Nanobody mutations and their predicted effects on binding to CspC

The target was cold shock-like protein CspC from Bacteroidota, a member of a family of small nucleic acid-binding proteins. The site considered here comprises strand and loop residues near its N-terminus, together with a few from farther along the chain.

Target sequence: MKKYFNTITIIMNTGKVKFFNESKGFGFIIDNESSKEYFVHITGLIDEIREDDEVTFDLKEGRKGLNAVNVKVV

Starting nanobody (VHH, 126 residues): QVQLVESGGGPVEAGGSLRLSCAASGRIIARTILAWFRQAPGKEREFLSVLVWANGFTSIADSVKGRFTMSRDPAKITVYLQMNGLKPEDTAVYYCAATILRGETLNLEEEGFDDWGQGTQVTVSS

Backbone model:
């Protein structure tokens, strides 16, 4: 009898907030896997974020490349 | 590592409901994966459901879809298994398990999980 592997694919972007400037409404997130930095605008936040917070996020094509959106603090 | 303690099991009549709890402690991070399994007498452990800690995404095994749901309470660092429409075939020891998502693929077999609770007995009478 051949054993079937039971697996699921989960795509999840995780990162750490590099900084977030509340008065200017933007910041950057460093992706934990790739170390790439992604711009985040305050409208892309689900939660308030602070420097060094761990977050999950989605990527969305923006004017200057991929932006972090749907940002949630873990 | 992650420590896991299940509770909420017990006897229940067929057609009834139970909610199991799994309190987690230790190193809980965004990529922490929590799961429910069960083991009926004489059978291998059966995967039931999985939850991604960071965002609460869940996936439920087809065999219990529509009757069981998994959820979490981040404040209590606890996951739940809500079991409705219970049948005698659901009688088993129910286990909470944990691992870390590495890459994009998660092995849902017993060997894919690193940490396990002691289990809680659910007994469904006819």
């Amino acid at each position: 009898m051949k054993k079937y592997f039971n697996t699921i694919t989960i795509i999840m972007n995780t990162g750490k907030v590099k900084f977030f400037n509340e008065s200017k409404g933007f910041g950057f997130i460093i992706d934990n896997e790739s170390s790439k930095e992604y711009f985040v605008h305050i409208t892309g936040l689900i939660d308030e974020i602070r420097e060094d917070d761990e977050v999950t996020f989605d990527l969305k094509e923006g004017r200057k490349g991929l932006n972090a959106v749907n940002v949630k603090v873990v | 590592q992650v420590q896991l303690v299940e509770s909420g099991g017990g006897p229940v009549e067929a057609g009834g409901s139970l909610r199991l709890s799994c309190a987690a402690s230790g190193r809980i991070i965004a990529r922490t994966i929590l799961a429910w399994f069960r083991q009926a007498p004489g059978k291998e452990r059966e995967f039931l459901s999985v939850l991604v800690w960071a965002n609460g995404f869940t996936s439920i095994a087809d065999s219990v879809k529509g009757r069981f749901t998994m959820s979490r309470d981040p404040a209590k660092i606890t996951v739940y298994l809500q079991m409705n429409g219970l049948k005698p075939e659901d009688t088993a020891v129910y286990y909470c398990a944990a691992t870390i998502l590495r890459g994009e693929t998660l092995n849902l077999e017993e060997e894919g999980f690193d940490d396990w609770g002691q289990g809680t007995q659910v007994t469904v009478s006819s």

All structures and binding outcomes here were computed, and none comes from an experiment. Numbering runs sequentially along each chain rather than by an antibody scheme. Mutations always refer to the nanobody, and each design was made from, and compared with, the best design so far. Initially that was the starting nanobody, which could not be placed reliably on CspC.

Carrying I29Y in CDR1 and L106M and L108S in CDR3, the complex was predicted to be less stable. Neither version had a trustworthy pose, so contacts could not explain the loss.

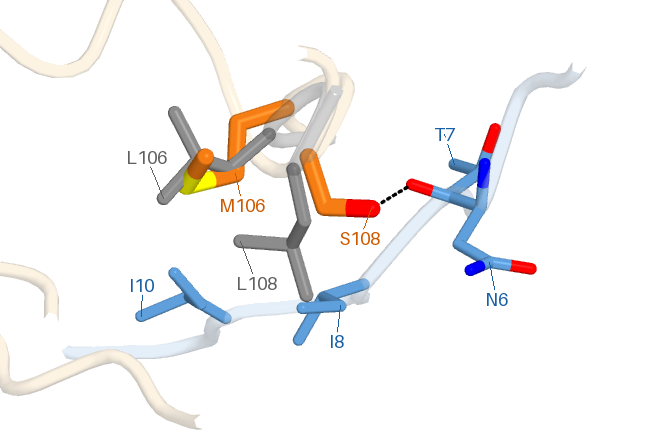
L108S and L106M near target Asn6, Thr7, Ile8 and Ile10, with old side chains in gray, new ones in orange and target residues in blue. These views use one predicted model apiece and draw its polar contacts as dashes; the text goes by what most predictions agree on, which may be fewer bonds.

Once I29M, R31Y and E104I were made, the modelled interaction was undermined. The design gave up charges in CDR1 and CDR3 for more hydrophobic groups, and its placement remained uncertain.

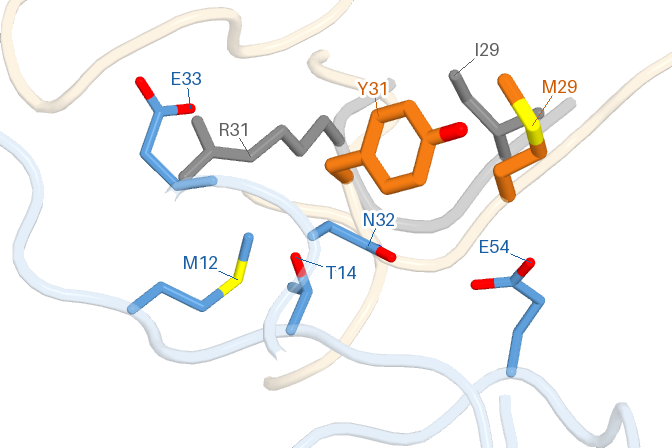
R31Y and I29M near target Met12, Thr14, Glu33 and Glu54.

Introduced together, A54M and L106E lowered the predicted affinity. They put a longer side chain in CDR2 and a charge in CDR3, again with no dependable interface to interpret.

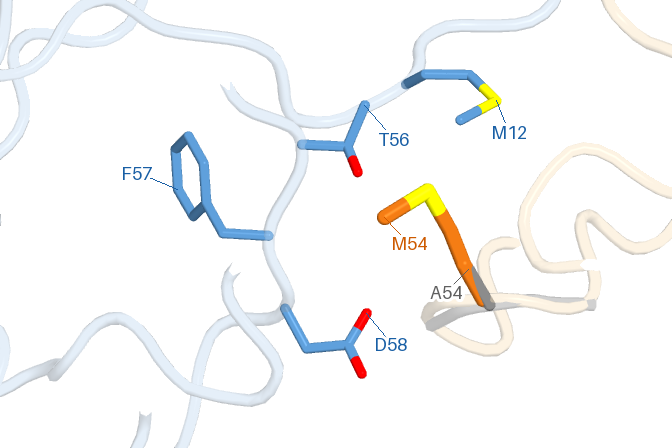
A54M near target Met12, Thr56, Phe57 and Asp58, with the old binder laid onto the new pose.

L108I produced essentially unaltered binding in the prediction. Moving the branch point of this CDR3 side chain left the pose unresolved, and the mutation was not kept.

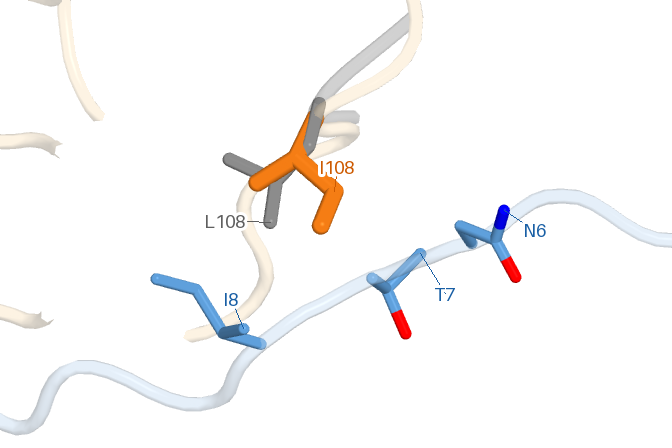
L108I near target Asn6, Thr7 and Ile8.

With S59A, N107Q and L108N, the modelled complex appeared less stable. A CDR2 hydroxyl was removed and CDR3 became more polar, but without a settled pose the cause was unclear.

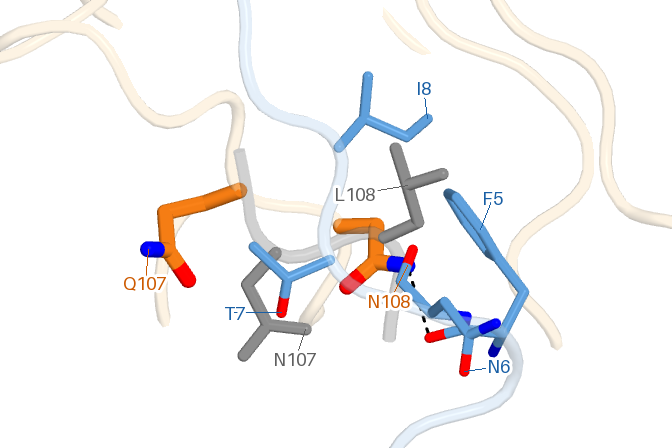
L108N and N107Q near target Phe5, Asn6, Thr7 and Ile8.

After E111D, the predicted interaction was preserved. Shortening this acidic CDR3 side chain brought no reliable placement, and it was not retained.

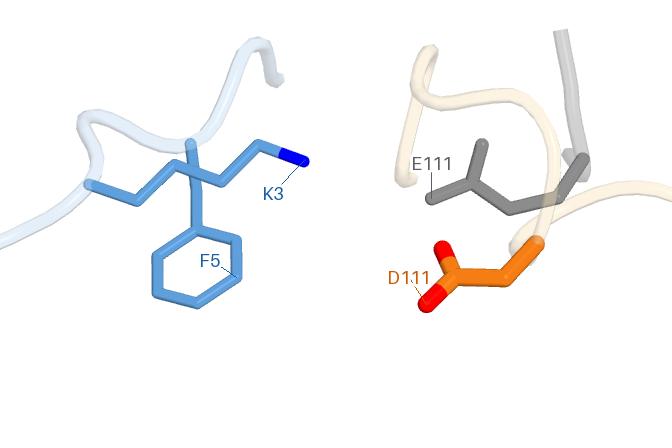
E111D near target Lys3 and Phe5.

L106F with L108I compromised the computed affinity. Since L108I alone had been neutral, suspicion fell on the phenylalanine, although no contacts were available to support this.

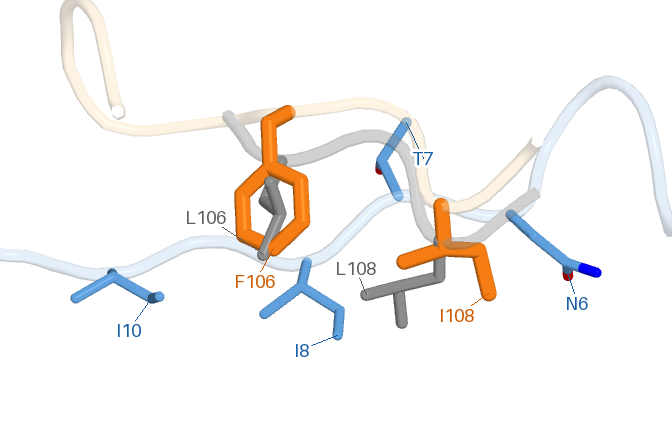
L106F and L108I near target Asn6, Thr7, Ile8 and Ile10.

N55T with E104Y produced far tighter predicted binding, and this became the best design so far. The nanobody now had a well-defined pose. In CDR3, Tyr104 made a main-chain hydrogen bond with the backbone of target Ile10, packed against Ile11 and hydrogen-bonded to Asn13. In CDR2, Thr55 only grazed target Met12 and Thr56. Tyrosine offers both a packing surface and a polar tip, which plausibly suited this mixed patch, but the mutations arrived together and neither could take sole credit.

The pose also showed nanobody Leu106 and Leu108 bonding backbone to backbone with target Ile8 and Asn6. Together with Tyr104, this alternating pattern suggested that CDR3 lay along the target like an added β-strand.

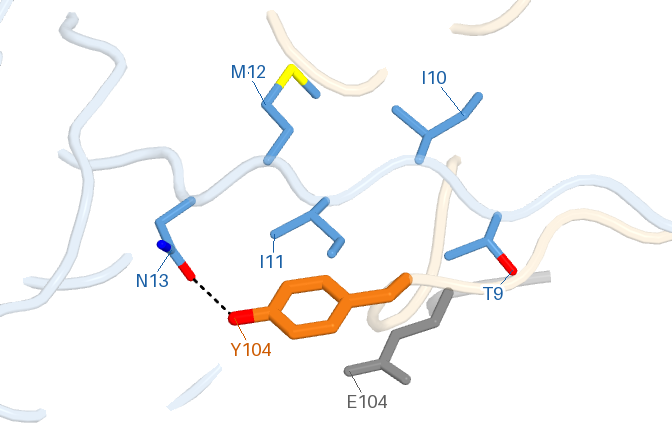
E104Y beside target Ile10, Ile11 and Asn13.

Carrying R31Y and L108H, the complex was predicted to be far less stable, and its pose became uncertain. Nanobody Arg31 had formed a salt bridge with target Glu33, hydrogen-bonded to Thr14 and the Met12 backbone, and packed on Thr14 and Glu33. Tyrosine cannot supply that positive charge. Nanobody Leu108 had packed against target Asn6, Thr7 and Ile8, where a polar histidine might fit less well. Either change could have been responsible.

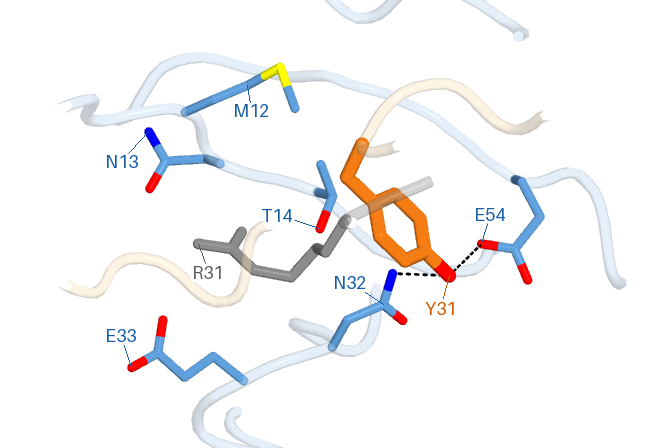
R31Y beside target Met12, Thr14 and Glu33.

Once I29S, Y104P and E109D were made, the modelled interaction was severely undermined, leaving no reliable pose. Proline has no backbone NH and restricts the main chain, so it may have disrupted pairing with target Ile10 as well as removing the tyrosine's contacts. Nanobody Ile29 had only brushed target Glu54, but Glu109 had packed on target Asn6 and hydrogen-bonded to its backbone, which a shorter aspartate might struggle to reach.

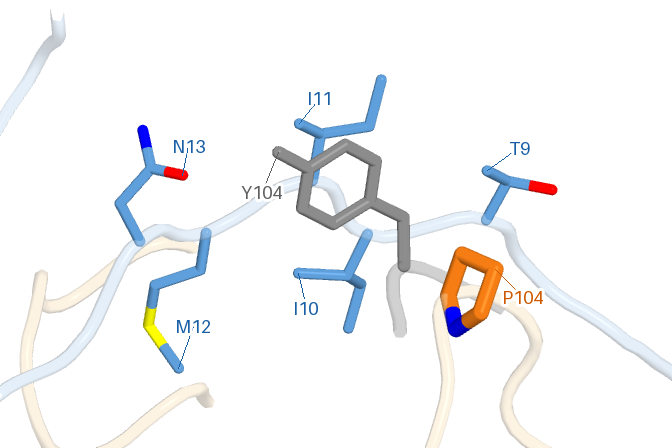
Y104P beside target Ile10, Ile11 and Asn13.

Introduced alone, T105E conserved the predicted affinity and was not adopted. Threonine and glutamate both packed on target Thr7, and the added charge found no evident partner.

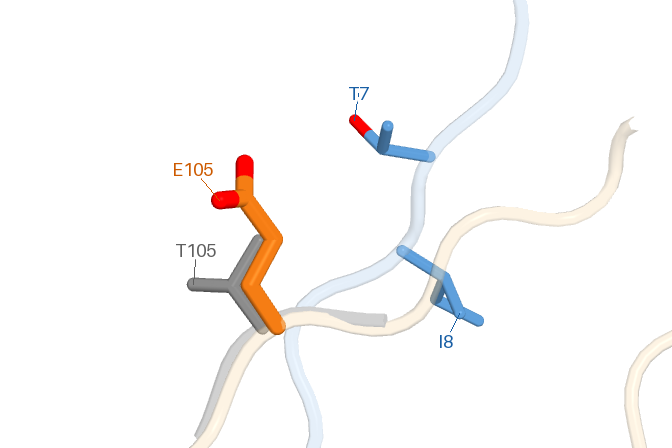
T105E beside target Thr7 and Ile8.

T55N with L106V produced weaker computed binding. Nanobody Asn55 still skimmed target Met12 but no longer Thr56, while Val106 kept both backbone pairing and packing with target Ile8. Elsewhere, nanobody Tyr104 gained packing on target Ile10, but Ala30 lost a backbone hydrogen bond to target Glu54 and Glu109 stopped packing on target Asn6. The loss may therefore have reflected small shifts across the interface.

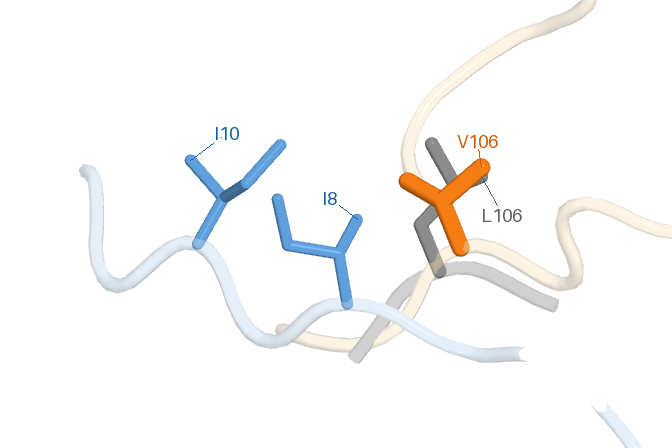
L106V beside target Ile8 and Ile10.

With R31S, R102K and L106F, the complex appeared much less stable in the prediction and could no longer be placed reliably. Serine is too short to reproduce the network of nanobody Arg31 and has no charge for target Glu33. Phenylalanine may also have crowded target Ile8. R102K looked the mildest change, keeping the charge of a residue that had scarcely met target Glu33.

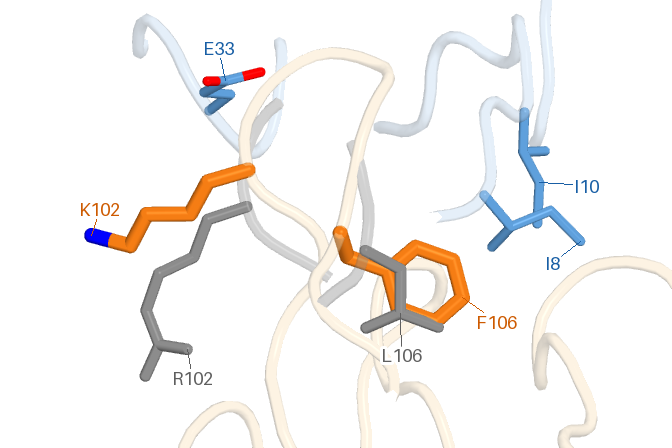
L106F and R102K near target Ile8, Ile10 and Glu33.

After A54P and L106Y, the predicted interaction was greatly weakened, with no dependable pose. Nanobody Ala54 had packed on target Met12 and Val74, and proline could have distorted CDR2 there. Tyrosine again put a large ring where leucine had fitted against target Ile8, though the two effects could not be separated.

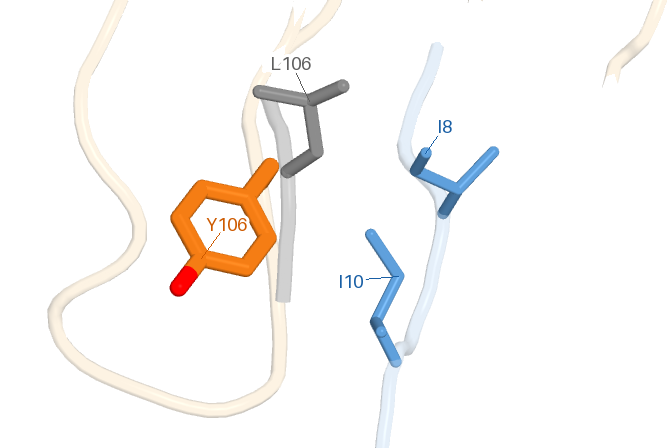
L106Y beside target Ile8 and Ile10.

F57W, Y104E and E109G together reduced the modelled affinity. In CDR2, Trp57 kept the phenylalanine's packing on target Ile8 and reached Ile10 too. Nanobody Glu104 retained the backbone pairing with target Ile10 and packing on Ile11 but lost the bond to Asn13, while Gly109 made only a glancing contact with target Asn6. The hydrogen bond from nanobody Arg31 to target Thr14 also disappeared, as did Leu108's packing on target Thr7. These losses plausibly outweighed the added packing, although the pose survived without the tyrosine.

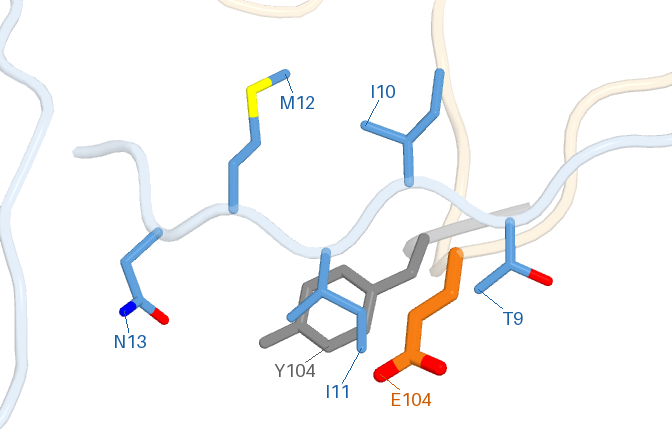
Y104E beside target Ile10, Ile11 and Asn13.

V52T produced tighter predicted binding and became the best design so far. In CDR2, valine had packed on target Ile10 and Met12, whereas threonine packed only on Ile10. However, nanobody Thr55 and Leu101 now packed on target Met12, and Phe57 on target Ile10, while Ala30 lost packing on target Glu54. The hydroxyl made no identified hydrogen bond with the target, so the benefit probably came from neighbours settling more closely against it.

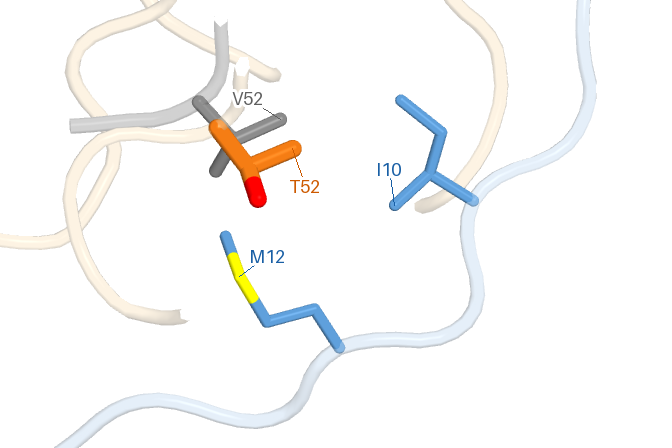
V52T beside target Ile10 and Met12.

Carrying I29G, F57W and T105E, the complex was predicted to be more stable, and all three mutations were kept. Neither isoleucine nor glycine at position 29 made a steady contact. Nanobody Trp57 packed on target Ile10, giving up Ile8, and Glu105 only brushed target Thr7 and Ile8 where threonine had packed on Thr7. Nanobody Thr55 also lost packing on target Met12, and Leu108 on target Thr7. The contacts did not explain the gain, and no single mutation could be credited.

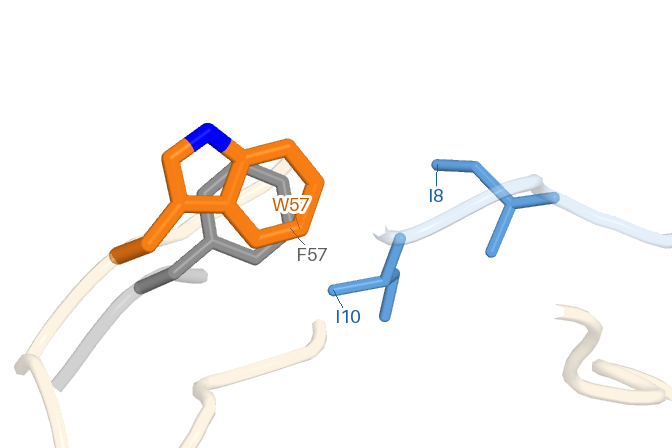
F57W beside target Ile8 and Ile10.

That design was the best overall, combining I29G, V52T, N55T, F57W, E104Y and T105E. It had a confidently modelled interface and far stronger predicted binding than the starting nanobody.

Final sequence: QVQLVESGGGPVEAGGSLRLSCAASGRIGARTILAWFRQAPGKEREFLSVLTWATGWTSIADSVKGRFTMSRDPAKITVYLQMNGLKPEDTAVYYCAATILRGYELNLEEEGFDDWGQGTQVTVSS

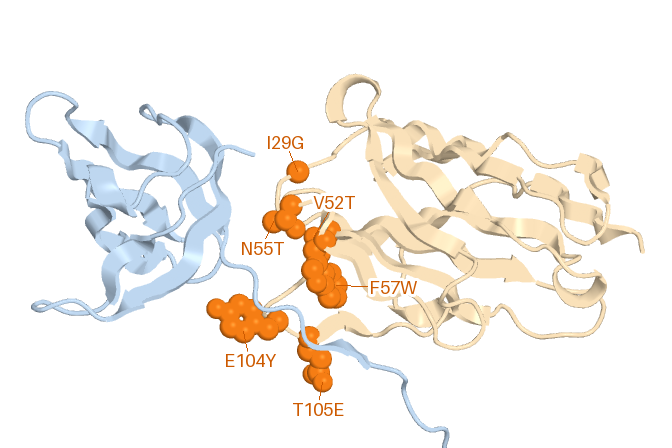
The final complex, with the target in pale blue, the nanobody in pale orange and side chains that differ from the start as orange spheres.

For this target, the predictions favored a CDR3 that pairs its backbone at positions 104, 106 and 108 with target Ile10, Ile8 and Asn6. They favored tyrosine at 104, for packing on target Ile11 and bonding to Asn13, leucines at 106 and 108 against target Ile8, and glutamate at 109 to reach target Asn6. In CDR1, arginine at 31 supplied the charge and hydrogen bond donors for target Glu33, Thr14 and the Met12 backbone. Nanobody Thr52, Trp57 and Leu101 covered target Ile10, with Leu101 also on Met12, while the small Ala30 and Ala54 fitted against target Val74.

The predictions argued against replacing Arg31, putting aromatic rings at 106, introducing proline at 54 or 104, and trimming Glu109. Those changes were only tested alongside others, so each warning remains an inference.